# Shaping a minibinder for a regulator of ribonuclease activity B domain

Our target is a regulator of ribonuclease activity B domain-containing protein from Pseudomonadota.

Here is its sequence: MISFNLKADEIKSDSDFPDDENGRVLLQMKERGDDLSKPRKIDFVVIFLNHSSAELFASHFKKLGYEVIINNSKTIDTHPWDVIIQKNMIPTHRDITVFEDELGEYAATMSGRTDGWGGFVQQK

And here is the starting minibinder: MKIDFSKMSFEELVELYKEIKDNPEELKELLKYLVGESKKFRRAYKKAKTEEELIKLAEDVLEFLGKIAENHGNGDMVFNAPELE

Predicted structure:
Amino acid sequence: MISFNLKADEIKSDSDFPDDENGRVLLQMKERGDDLSKPRKIDFVVIFLNHSSAELFASHFKKLGYEVIINNSKTIDTHPWDVIIQKNMIPTHRDITVFEDELGEYAATMSGRTDGWGGFVQQK
Amino acid sequence: MKIDFSKMSFEELVELYKEIKDNPEELKELLKYLVGESKKFRRAYKKAKTEEELIKLAEDVLEFLGKIAENHGNGDMVFNAPELE
């Protein structure tokens, strides 16, 4: 069904899918049927050169109350240490980007960097 | 054999891997899907030259995804989603 509300939403939401990497990922999720208005656990990936940096980064976010996973990607020749910060949120472009920037700024102090984010599709 | 990976749960993807890991062409197709938009895993995928290297990478990616999936805990979610980067 086509409705006036869809066009109005499109106009109001021009900023919902900005033309950048995060906007394109969000649009792809929506096109695959994800209801982006539903909160879900989002997985933010940050990668490090060595285990001690990954542990320090992880400890910081654990103390802030986040669920954190550390993984060793053994086949990766640079930055094999993954730290996954899991955050329950509604995945809006603004909130994804702000948190990703926060993670990146702290990671940079330890020679780390972000390597994307994702989550499981919420049906409907 | 053409399979739509986007309609499979993580557990189904793990079982598929076990079935096909000895077939390099099927393994490449599955692994291309699993690495998703992860820059570091995509780089490793492009570098892998042997079946052994592809298997090792696939097991790394599946371990990575498996740890993430364990923490999600949503048994009702039908897996039809983009992978983690």
């Amino acid at each position: 069904m086509i409705s006036f509300n869809l066009k109005a939403d499109e106009i109001k939401s021009d900023s919902d899918f900005p033309d950048d990497e995060n906007g394109r990922v969000l649009l792809q999720m929506k096109e695959r049927g994800d209801d982006l208005s539903k909160p879900r656990k989002i997985d933010f990936v940050v990668i490090f050169l060595n285990h001690s940096s990954a542990e320090l980064f992880a400890s910081h976010f654990k103390k802030l109350g986040y669920e954190v996973i550390i993984n060793n990607s053994k086949t990766i020749d640079t930055h094999p240490w993954d730290v996954i910060i899991q955050k329950n949120m509604i995945p809006t472009h603004r909130d994804i980007t702000v948190f990703e920037d926060e993670l990146g700024e702290y990671a940079a102090t330890m020679s780390g960097r972000t390597d994307g984010w994702g989550g499981f599709v919420q049906q409907k | 054999m053409k399979i739509d990976f986007s309609k499979m749960s993580f557990e189904e993807l793990v079982e598929l891997y076990k079935e096909i890991k000895d077939n390099p062409e099927e393994l490449k197709e599955l692994l291309k899907y699993l690495v998703g938009e992860s820059k570091k895993f995509r780089r490793a995928y492009k570098k892998a030259k042997t079946e052994e290297e592809l298997i090792k990478l696939a097991e790394d990616v599946l371990e990575f995804l498996g740890k993430i999936a364990e923490n999600h805990g949503n048994g009702d979610m039908v897996f039809n989603a983009p992978e983690l980067e």

All the structures and binding effects we discuss are predicted by computation, and none has been measured.

## An early loop and helix 4

We begin with S6T, in a loop near the binder's N-terminus, and by the score it is about level with the start. S6 has no steady partner, while threonine, with its extra methyl group, rests against target R32. Binder V78 also meets target V121. These additions bring no clear benefit, so the starting sequence remains our working design, the one we keep mutating until something improves on it.

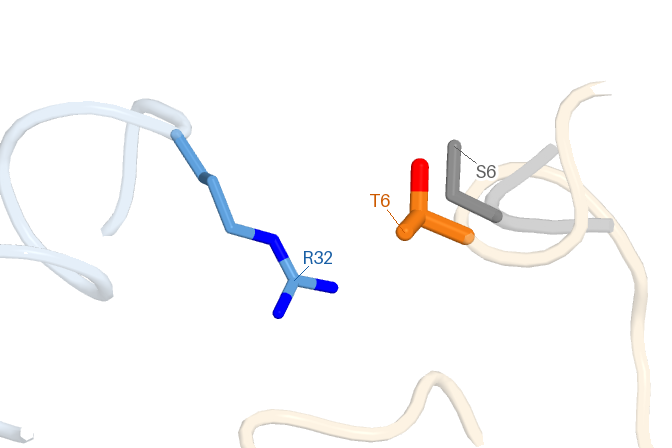
S6T beside target R32, with the old side chain in gray, the new one in orange and the target in blue. Only one of the repeated predictions is pictured each time, with dashes for its possible hydrogen bonds; the text counts only contacts that most of the models share.

Next comes K67I, in helix 4, which is expected to be a weaker binder. The lysine lies against target I69 and N71 and donates a hydrogen bond to that asparagine. Isoleucine touches the same residues but has no polar group to offer. The binder shifts, and its own N71 loses a hydrogen bond to target Q86. This suggests that the lysine's tip matters, so hydrophobic contact alone may not be enough here.

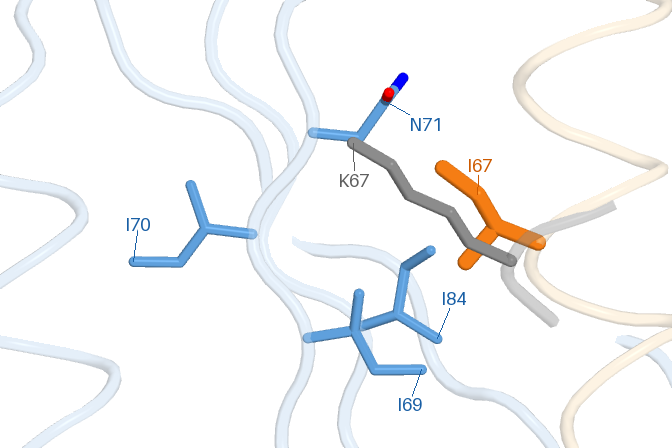
K67I among target I69, I70, N71 and I84.

Staying in helix 4, we try L57K, and it is far inferior by the score. The leucine only grazes target T75, and with lysine the complex cannot be modelled reliably, so we have no new contacts to read. Perhaps a charge disturbs the binder's own hydrophobic packing, but the interface contacts do not explain so large a loss.

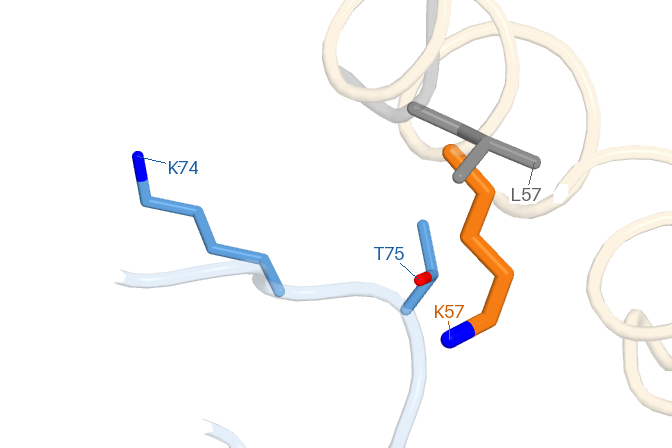
The site of L57K, with target K74 and T75.

## The tail and helix 3

N80Y, in the binder's C-terminal tail, leaves predicted binding about the same. The asparagine has no lasting contact in the working design, whereas tyrosine settles against target M29 and V121. Those are reasonable neighbors for an aromatic ring, yet the added contact earns nothing, and we keep N80.

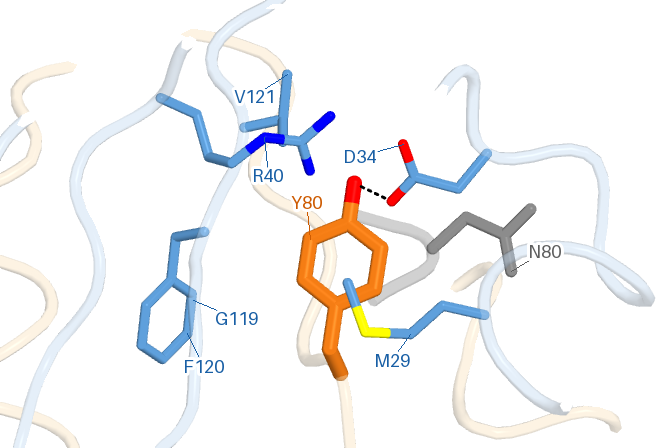
N80Y near target M29, D34, F120 and V121, with the old binder laid onto the new pose.

What about K40P, in helix 3? It is roughly equal to the working design by the score. K40 lies against target I47, I76 and D115, hydrogen-bonds to the backbone of target H79 and forms a salt bridge with target D82. Proline keeps the packing and gives up the polar links. We might infer that filling this space matters more than the charge does. With no gain, the lysine stays.

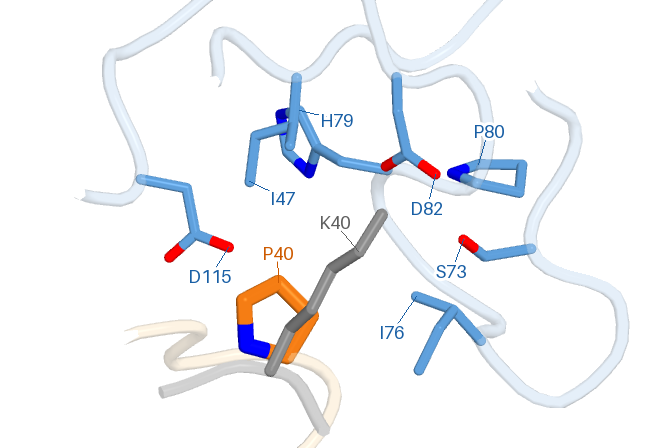
K40P surrounded by target I47, I76, H79, D82 and D115.

## Helix 4 and the loop beyond it

Back in helix 4, I68Y is inferior by the score. Isoleucine sits against D43 and I84 on the target's strands. Tyrosine hydrogen-bonds to target D43 and Q86 and reaches target I69 and F120, but leaves I84. The binder moves, and its S38 loses a hydrogen bond to target D115. The larger ring probably wins its new bonds at the expense of the fit elsewhere.

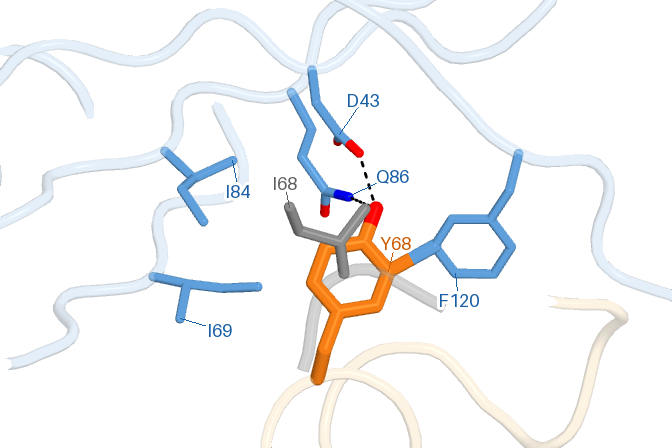
I68Y with target D43, I69, I84, Q86 and F120.

One turn back along the helix, F64T is expected to give a weaker binder. Phenylalanine covers a patch of strand surface formed by target V45, N71, D82 and I84. Threonine reaches only target N71, to which it hydrogen-bonds, and the binder changes position. A small polar side chain apparently cannot replace a broad ring on this partly hydrophobic surface.

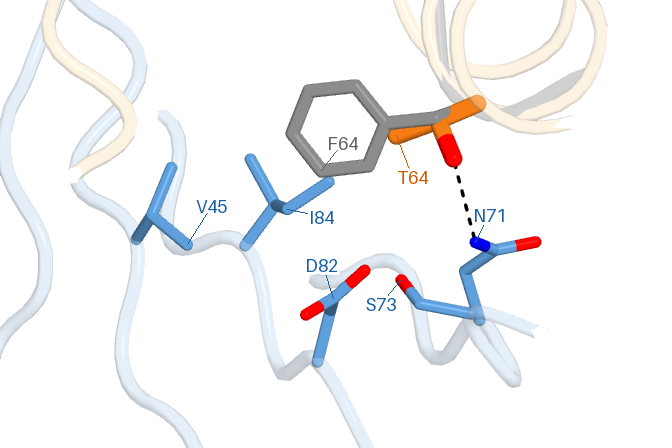
F64T facing target V45, N71, D82 and I84.

In the loop after helix 4, N74D makes no appreciable difference to the score. Neither asparagine nor aspartate holds a steady contact with the target, so the new negative charge presumably has little to act on. Our working design is still the starting sequence.

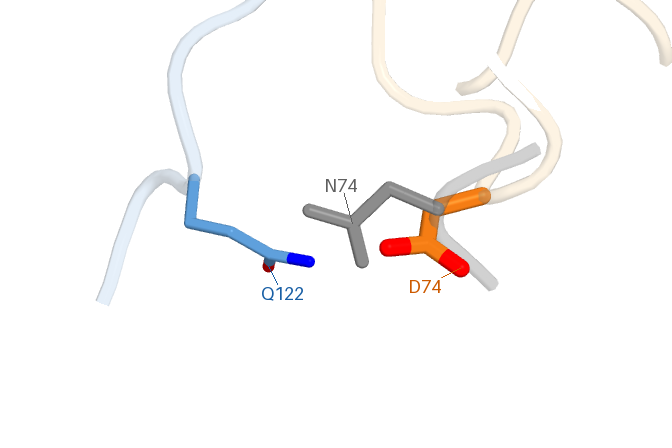
N74D shown with target Q122.

Now take D60S, in helix 4. This variant is expected to be a stronger binder. Aspartate lies along target S73, K74 and T75, hydrogen-bonding to the backbone of K74 and T75 and to the T75 side chain. Serine instead bonds to the backbone of target S73 and touches target I76. As the binder resettles, its K40 trades contact with target I76 for D77, and its E37 approaches target V25 and E21. The smaller, neutral side chain may let the helix sit more comfortably against this target loop, even with less hydrogen bonding. We carry D60S forward.

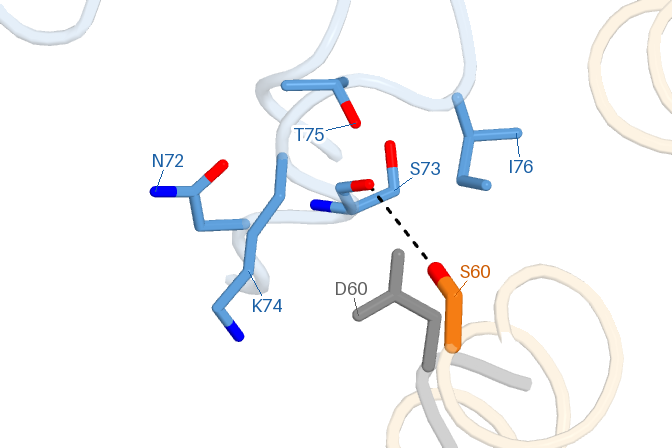
D60S alongside target N72, S73, K74, T75 and I76.

## The tail and the helix 4 face

On this new working design, the tail mutation A81L proves inferior by the score. Alanine's backbone hydrogen-bonds to target R32, while leucine merely brushes that residue. Binder P82 and E83 gain some packing, but binder S60 loses its bond to target S73. The extra bulk plausibly pulls the tail's backbone out of position, so we keep alanine.

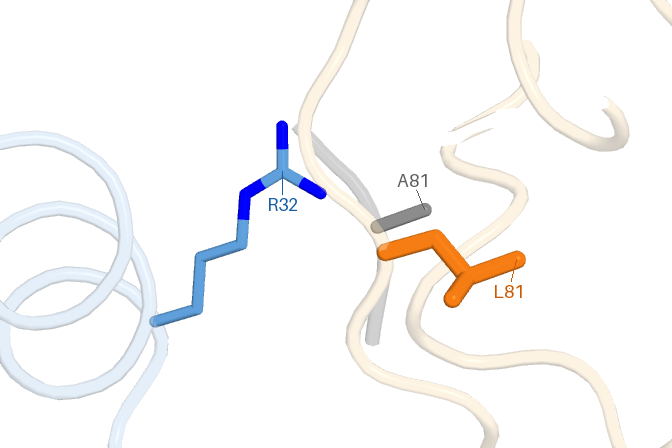
A81L next to target R32.

Next door, P82L is expected to bind about as well as the working design. Proline makes only glancing contact with target Q28 and R32. Leucine nestles against V25 and Q28 on the target's helix, and its backbone hydrogen-bonds to Q28. The contacts do not tell us why this closer fit brings no gain. P82 stays.

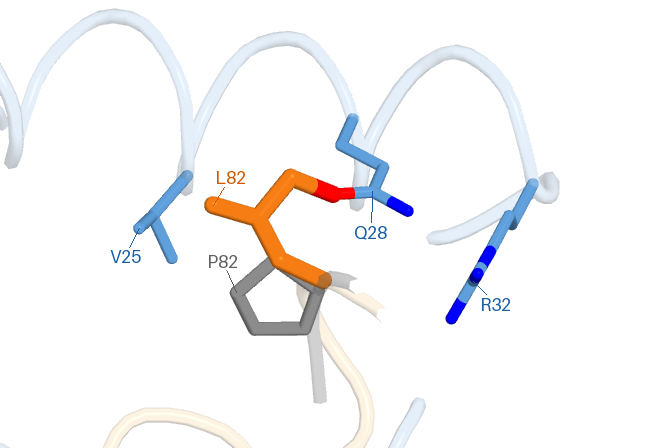
P82L near target V25, Q28 and R32.

We return to helix 4 with K67Y, and the prediction is a weaker binder. Tyrosine preserves the contact with target I69 and N71 but loses lysine's hydrogen bond to that asparagine, and the bond from binder S60 to target S73 goes too. Isoleucine and tyrosine thus share the same local loss, which supports the idea that lysine's flexible reach and amino group suit this spot.

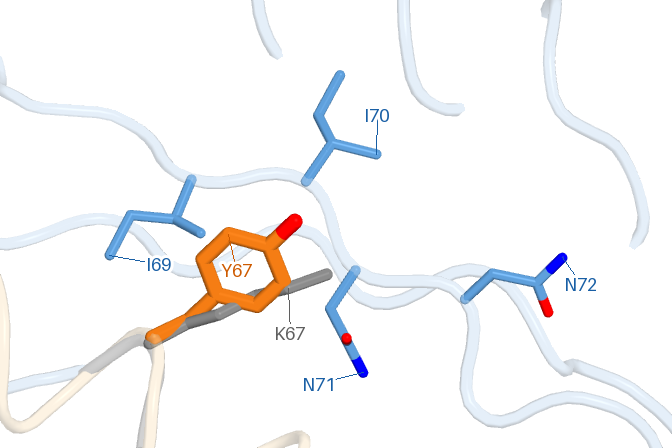
K67Y beside target I69, I70, N71 and N72.

## Helix 3 and the loop leading into it

In helix 3, K39N is expected to be a much weaker binder. Lysine forms a salt bridge with target E21 while its backbone hydrogen-bonds to target D115. Asparagine holds neither, the binder shifts, and its K40 comes away from target I47. A long, positive side chain seems to help anchor this end of the helix among the target's acidic residues.

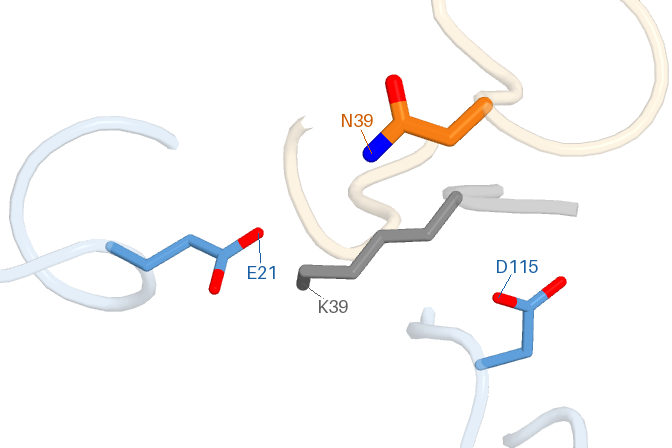
K39N with target E21 and D115.

A turn further along, R43V comes out far inferior by the score. Arginine makes a salt bridge with target D77, although it also lies near the positive target R113. Valine has no stable contact at all. Neighboring contacts rearrange, with some gains, but binder K40 loses a hydrogen bond to target S73 and binder L57 leaves target I76. The salt bridge likely outweighs any repulsion from R113, and valine's poorer fit to a helix may add to the cost.

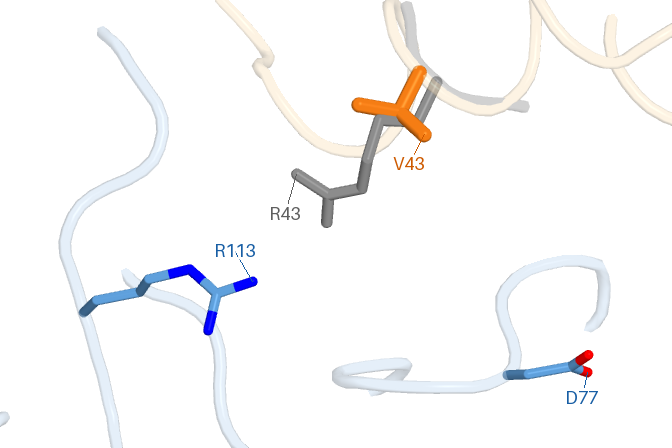
R43V shown with target D77 and R113.

In the loop just before helix 3, E37R is superior by the score. Glutamate touches target V25 but places its negative charge near target E21. Arginine removes that pairing of like charges, lies against target G118 and hydrogen-bonds to the backbone of target G119. Meanwhile, binder R42 gains a salt bridge with target E21, and binder K39 and K40 close in on target D115. Both the relief of repulsion and the new contacts may contribute, and this trial cannot separate them. E37R joins D60S in the working design.

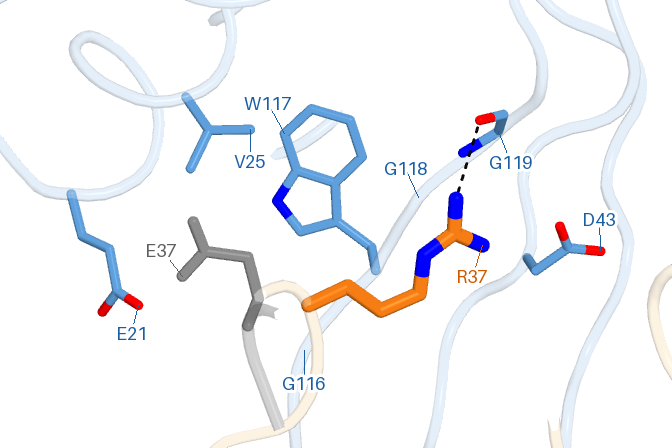
E37R among target E21, V25, G118 and G119.

## From the tail back to the helices

Near the tip of the tail, E83S yields what we expect to be a weaker binder. Glutamate forms a salt bridge with target R32, and its backbone hydrogen-bonds to target Q28. Serine, short and uncharged, only skims Q28, and farther away binder K39 loses its hold on target D115. The charge pair probably helps tether the tail.

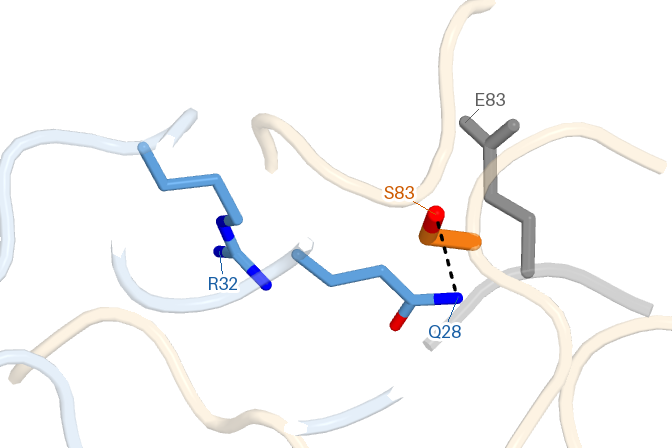
E83S beside target Q28 and R32.

With A69P, in helix 4, the score is essentially unchanged. Alanine lightly touches target F120, and proline is just as marginal against target I69 and Q86. Binder N71 loses its backbone hydrogen bond to target K41, while binder E70 gains a salt bridge to that lysine but also nears the negative target D43. Proline usually strains a helix, yet here the gains and losses may cancel. We retain A69.

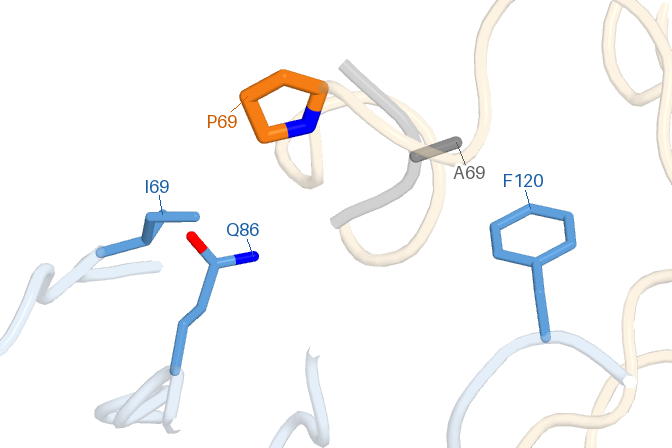
A69P near target I69, Q86 and F120.

Over in helix 3, F41I is far inferior by the score. Phenylalanine rests on target S73 and I76, whereas isoleucine scarcely reaches I76. Binder R37 gains polar links to target E21 and N22, but binder K39 loses its packing and backbone hydrogen bond with target D115. Being hydrophobic does not appear sufficient here, and the ring's reach and flat shape may be what seats the helix.

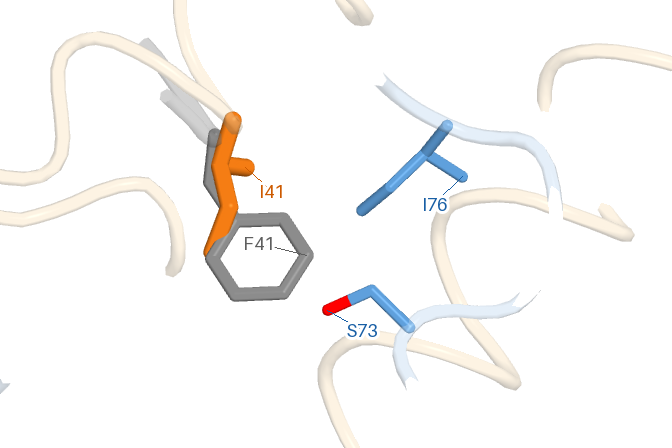
F41I facing target S73 and I76.

## The interface as a whole

The best design overall carries D60S and E37R. It is far superior to the start by the score, and its interface is predicted with confidence.

Here is its sequence: MKIDFSKMSFEELVELYKEIKDNPEELKELLKYLVGRSKKFRRAYKKAKTEEELIKLAESVLEFLGKIAENHGNGDMVFNAPELE

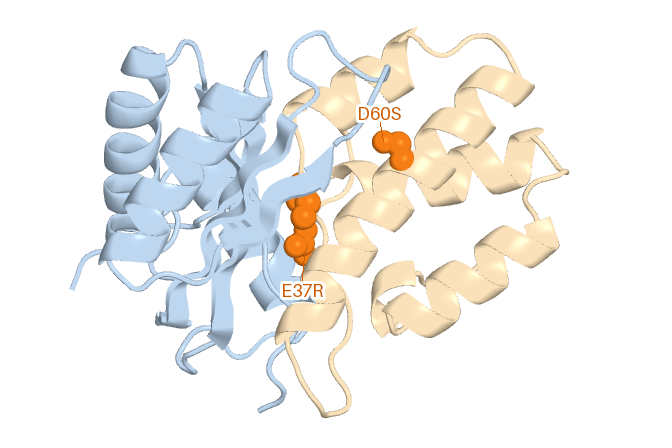
The whole final complex, with the target in pale blue, the binder in pale orange and the side chains from E37R and D60S as orange spheres.

So what does this target want from a binder? Around helix 3, the predictions favor long, positive side chains facing an acidic surface. Binder K39 and R43 are costly to replace, R42 pairs with target E21, and arginine is preferred to glutamate at position 37. The charge of binder K40 seems less important, provided its packing survives.

The predictions also favor phenylalanine at binder position 41, against target S73 and I76, and at position 64, over target V45 and I84. Along the rest of helix 4, they prefer leucine to lysine at 57, a small, neutral serine at 60, a hydrogen-bonding lysine at 67 and a compact isoleucine at 68. In the tail, they favor a small residue at 81 and an acidic one at 83, both engaging target R32.

What they discourage is placing a negative charge beside target E21, removing the salt bridges of binder positions 39, 43 and 83, giving up either phenylalanine ring, or adding bulk at 68 or 81. Extra contact at binder positions 6, 80 and 82 brings no predicted benefit, so judge a mutation by how the whole binder sits as well as by what the new side chain touches.